Student: The target is fatty acid-binding protein 2 from Obtectomera: MAFEGKVYVHDRDENFEGFVATLGLTEDKLEKLKNYKPKFKLEKNGDTYTMTSFSDSRNNVVTFKLNEEFDEAVMDGRAAKTTFTLDGNTLTQVQKFEIGTITTKREFFDDKLIATINRSGWDGTAVRYYKA

The starting nanobody, numbered sequentially along its chain, is: QVQLVESGGGLVQAGGSLRLSCAASGLTFSTYSLGWFRQAPGKEREFVAAIFSNGVTYYADSVKGRFTISRDNSKNTQYLQMNSLKPEDTAVYYCAADRIRYSINQDYIDYWGQGTQVTVSS

Tutor: All structures and outcomes here are computed predictions, not laboratory measurements.

Student: What does D107T do in the binder's CDR3?

Tutor: Predicted affinity falls. D107 forms a salt bridge with the target's R58, and with threonine there is no reliable binding pose. Losing that charge pair is a likely cause.

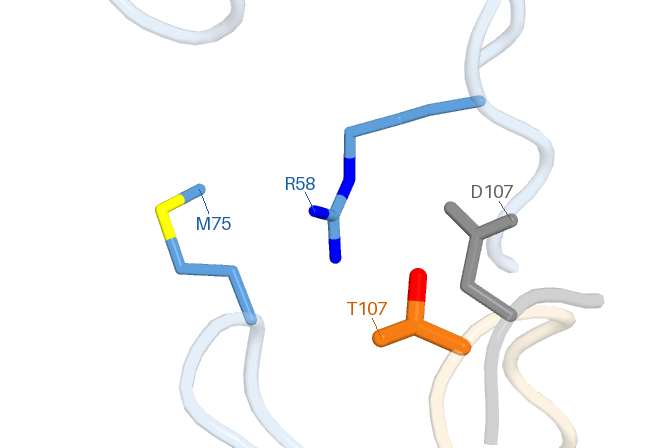
D107T near target R58 and M75, with the old side chain gray, the new one orange and target residues blue. These views use one predicted model apiece and draw its polar contacts as dashes; some don't hold up in repeat predictions, and the text doesn't count them.

Student: And Y58R, in CDR2?

Tutor: It is a poorer predicted binder. The binder's Y58 lies against target K41, T50, T52 and V61, hydrogen bonding to K41 and T52. Arginine yields no dependable pose, perhaps because this strand surface suits a flat ring.

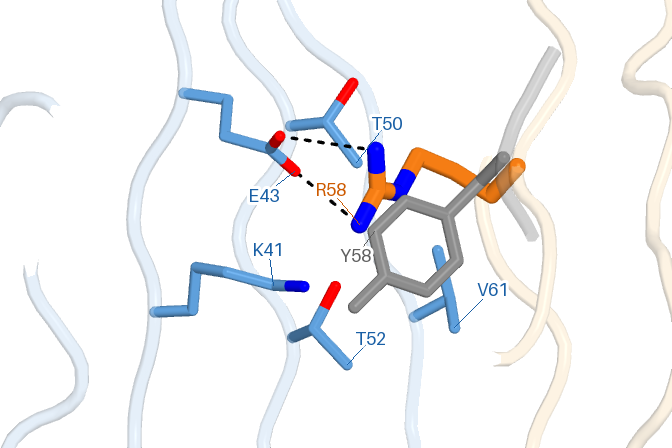
Y58R beside target K41, E43, T50, T52 and V61.

Student: What about Y102W with D107S, both in CDR3?

Tutor: The pair is computed to be unfavorable, and the binder's placement becomes uncertain. Y102 normally pairs its backbone with target T63 and rests against T63 and F70. Tryptophan is bulkier, while serine gives up the salt bridge to target R58, so either could be responsible.

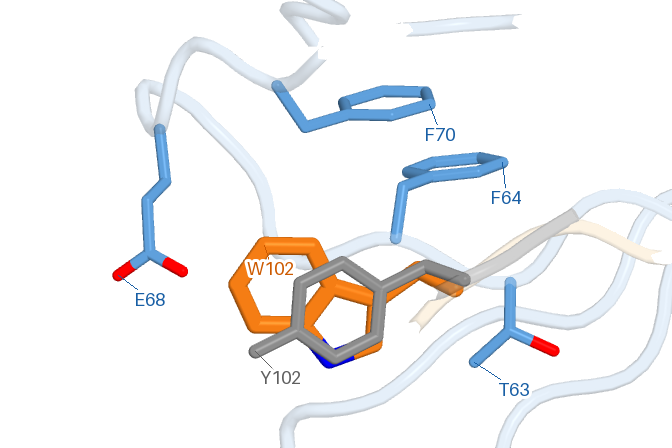
Y102W near target T63 and F70.

Student: How does Q106H fare in the same loop?

Tutor: It is predicted to be neutral. Histidine keeps the backbone pairing with target N59, trading glutamine's additional hydrogen bond there for contact with target R58. Those changes may cancel. The starting sequence remains the working design.

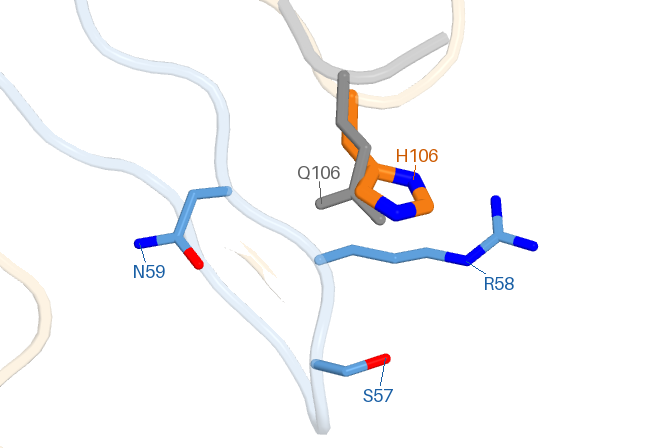
Q106H beside target S57, R58 and N59.

Student: Suppose Y58Q is combined with S103L in CDR3?

Tutor: Predicted affinity drops, and no clear pose emerges. Glutamine removes the aromatic ring, and leucine adds bulk where the small S103 sits against target V62. This candidate cannot separate the two effects.

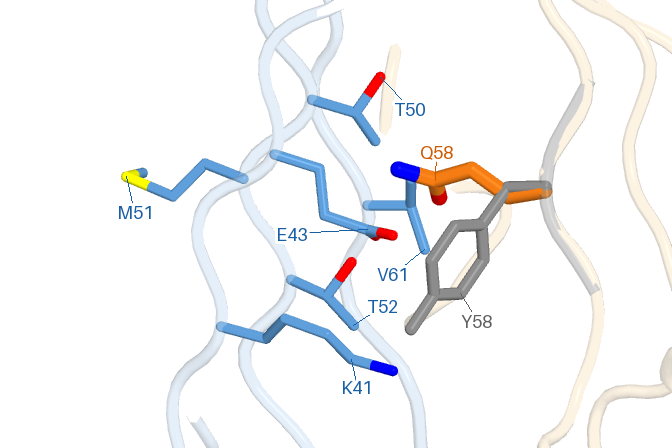
Y58Q laid onto the earlier design's pose, near target K41, T50, T52 and V61.

Student: What happens with V56T in CDR2 and S103I?

Tutor: They are predicted to be deleterious, again without a trustworthy pose. V56 touches target T48, and threonine is similar in shape but more polar. Isoleucine may crowd target V62, though neither substitution is isolated.

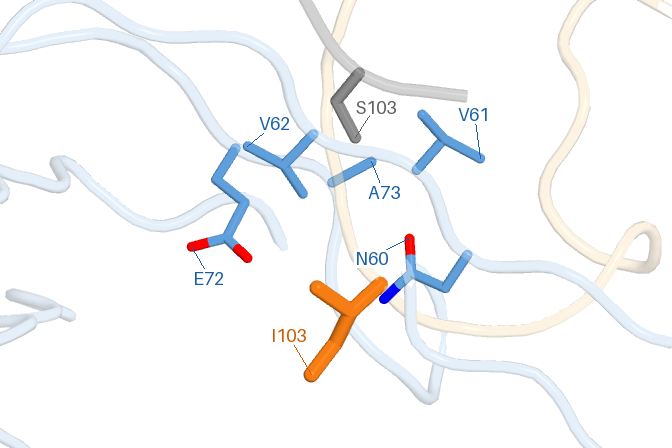
S103I laid onto the earlier design's pose, near target V62, E72 and A73.

Student: How about I100S and Q106S in CDR3?

Tutor: This candidate is a better predicted binder and becomes the working design. I100 lay against target D71, E72 and A73, whereas S100 hydrogen bonds to the A73 backbone. S106 keeps the pairing with target N59 and bonds to the backbones of both S57 and N59. Small polar side chains seem to suit these exposed backbone groups, but the credit is shared.

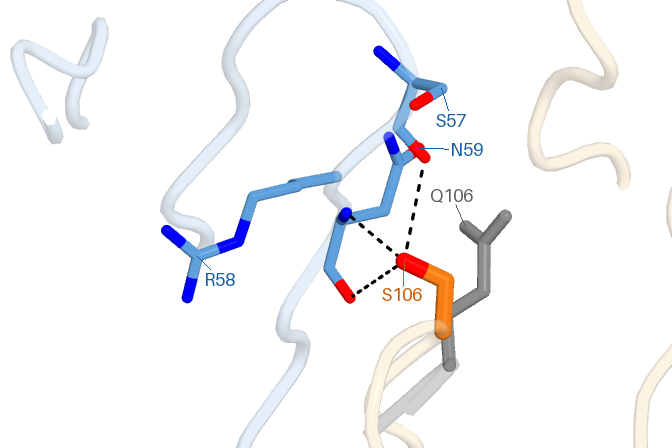
Q106S beside target S57, R58 and N59.

Student: What comes of F29I in CDR1, together with V56T and N105K in CDR3?

Tutor: Predicted affinity rises, and all three carry forward. N105 touched only target N60. Lysine keeps that contact, adds a salt bridge with E72 and hydrogen bonds to the A73 backbone. Binder position 29 has no persistent target contact either way, and T56 only grazes the surface. The new charge pair is a plausible explanation, though not a proven one.

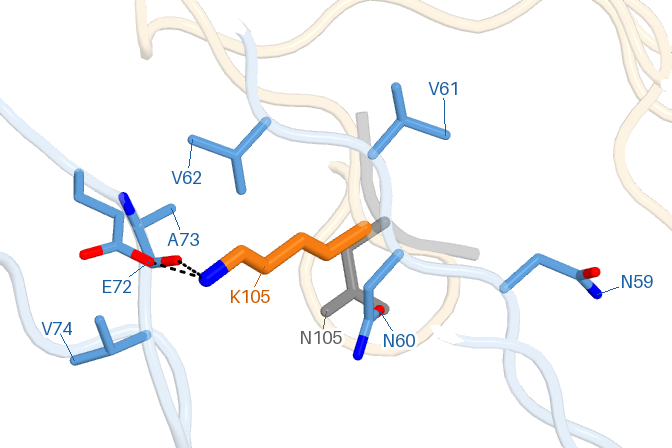
N105K near target N60, E72 and A73.

Student: And D110N, toward the end of CDR3?

Tutor: It is computed to be strongly favorable and joins the working design. Neither residue steadily touches the target, so direct contacts do not explain it. Elsewhere, binder F47 gains contact with target F54 and a backbone hydrogen bond to N59, while binder Y58 loses its hydrogen bonds to K41 and T52. Removing the charge may shift how the loop sits.

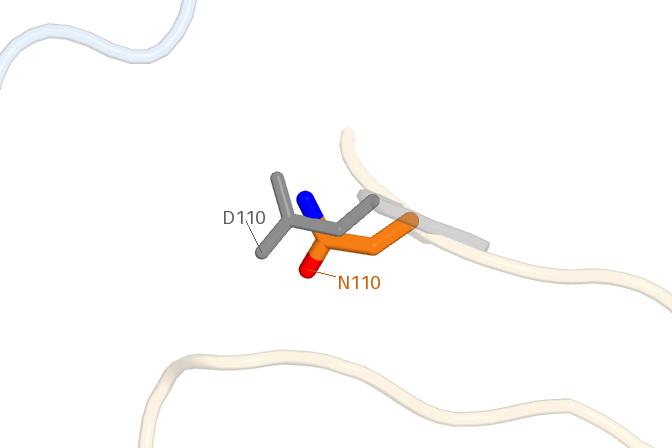
D110N, with no target residue close enough to be drawn.

Student: What do F52L in CDR2 and I104L in CDR3 do?

Tutor: They make a far poorer predicted binder. The F52 ring covers target V61 and T63, but leucine reaches only T63. L104 retains the backbone pairing with V61, while binder F47 loses its newly gained contacts with F54 and N59. Reduced coverage or altered loop shape could each contribute.

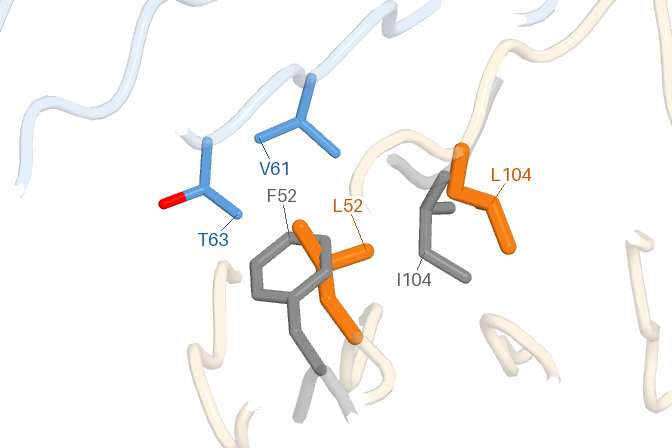
F52L and I104L beside target V61 and T63.

Student: What if the binder takes Y58P?

Tutor: That is predicted to be deleterious. Tyrosine by now hydrogen bonds to target E43 and lies across E43, T50, T52 and V61. Proline keeps only T50 and V61. As with arginine and glutamine, the missing aromatic ring may be the problem.

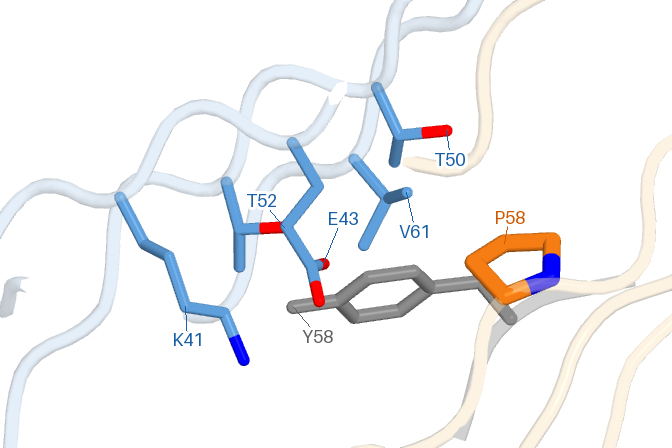
Y58P near target E43, T50, T52 and V61.

Student: How do Y102R, S103G and S106A behave together?

Tutor: Predicted affinity falls sharply, with no credible pose. These positions lie along the target strand at T63, V62 and N59, respectively. The candidate removes a ring and a pair of serine hydroxyls, and glycine adds flexibility, any of which might unsettle the pairing.

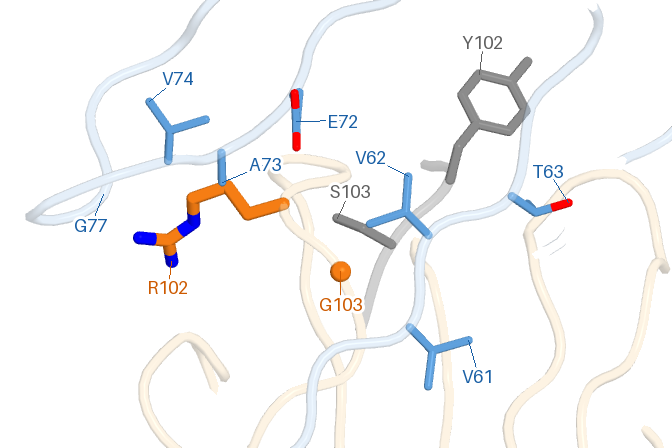
Y102R and S103G laid onto the earlier design's pose, near target V61, V62 and T63.

Student: And I104T alone?

Tutor: It is computed to be highly unfavorable, leaving the pose unresolved. In the working design, I104 engages target V61 through its backbone, which threonine could also do, so the contacts offer little explanation. Isoleucine's particular hydrophobic shape may support the loop.

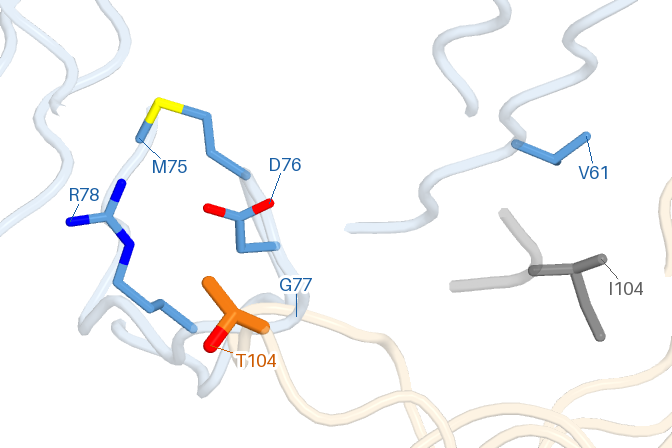
I104T laid onto the earlier design's pose, near target V61, M75 and D76.

Student: What about Y102S, I104F and D107L?

Tutor: The result is a poorer predicted binder. S102 still contacts target T63 and F70, and the backbone pairings with T63 and V61 survive. L107 touches target R58 but cannot form the salt bridge. That loss fits the other replacements of D107, although the accompanying substitutions may matter too.

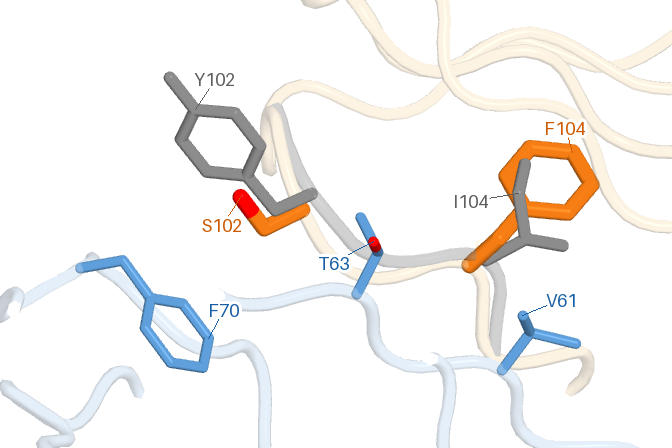
Y102S and I104F beside target V61, T63 and F70.

Student: Where do S100L and K105N lead?

Tutor: Predicted affinity declines. S100 now only brushes target A73, and leucine restores contact with D71, E72 and A73. Asparagine keeps target N60 but loses the E72 salt bridge and the hydrogen bond to A73. The added packing apparently does not compensate, and binder F47 also lets go of target F54.

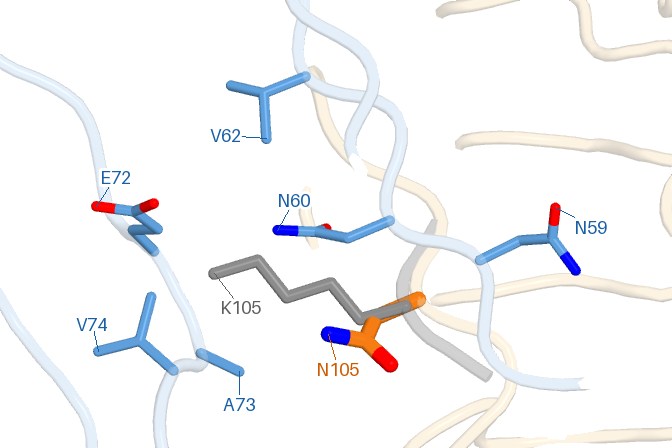
K105N near target N60, E72 and A73.

Student: What does Y108L do in CDR3?

Tutor: It is predicted to be beneficial and enters the working design. Tyrosine spans target A73 through G77 and hydrogen bonds to the backbones of M75 and D76. Leucine touches just A73, V74 and G77. A compact hydrophobic group may fit these small nonpolar residues better, even with those bonds gone.

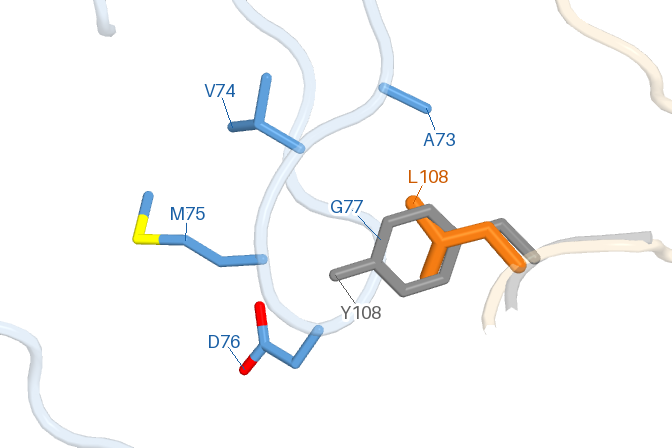
Y108L beside target A73, V74, M75, D76 and G77.

Student: And T56I with I104A and S106A?

Tutor: That combination is predicted to be severely deleterious, and no pose is well supported. T56 makes only glancing contact with target T48 and T63. The alanines strip the hydrophobic bulk from the position paired with target V61 and the hydroxyl from the one paired with N59. Either loss might disturb CDR3, but T56I cannot be excluded.

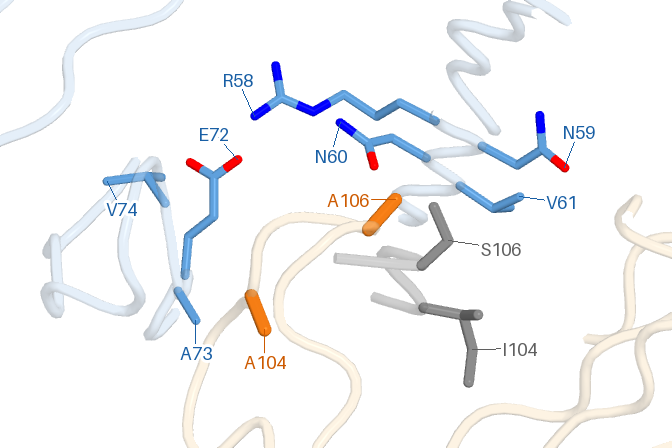
I104A and S106A laid onto the earlier design's pose, near target R58, N59, N60 and V61.

Student: Which design comes out best overall?

Tutor: The one carrying F29I, V56T, I100S, N105K, Q106S, Y108L and D110N. It is a far better predicted binder than the start, with a confidently modelled interface: QVQLVESGGGLVQAGGSLRLSCAASGLTISTYSLGWFRQAPGKEREFVAAIFSNGTTYYADSVKGRFTISRDNSKNTQYLQMNSLKPEDTAVYYCAADRSRYSIKSDLINYWGQGTQVTVSS

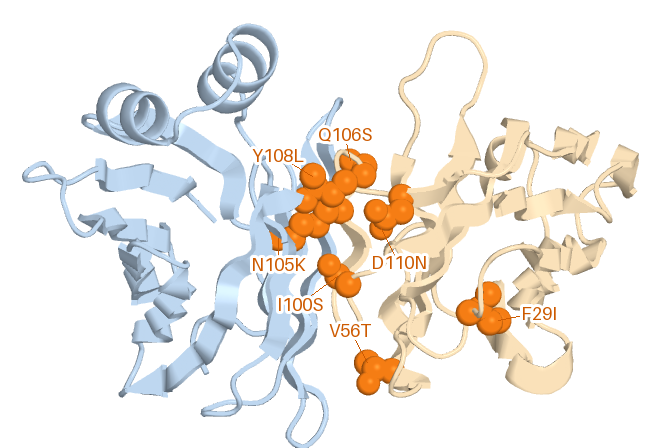
The final complex, with the target pale blue, the binder pale orange and side chains that differ from the start as orange spheres.

Student: So what does this target want from a binder?

Tutor: The predictions favor a CDR3 whose positions 102, 104 and 106 pair their backbones with target T63, V61 and N59. Along that stretch they favor tyrosine at 102, small serines at 103 and 106, and isoleucine at 104. They also favor complementary charges, with binder K105 facing target E72 and binder D107 facing target R58.

Binder aromatics F47, F52 and Y58 cover the neighboring strand surface, while a compact leucine at 108 suits target A73, V74 and G77. Away from direct contact, asparagine is preferred to aspartate at binder position 110.

The predictions argue against replacing binder Y58, I104 or D107. Bulk at 103, alanine at 106 and leucine at 52 also look risky, although those appear only alongside other substitutions.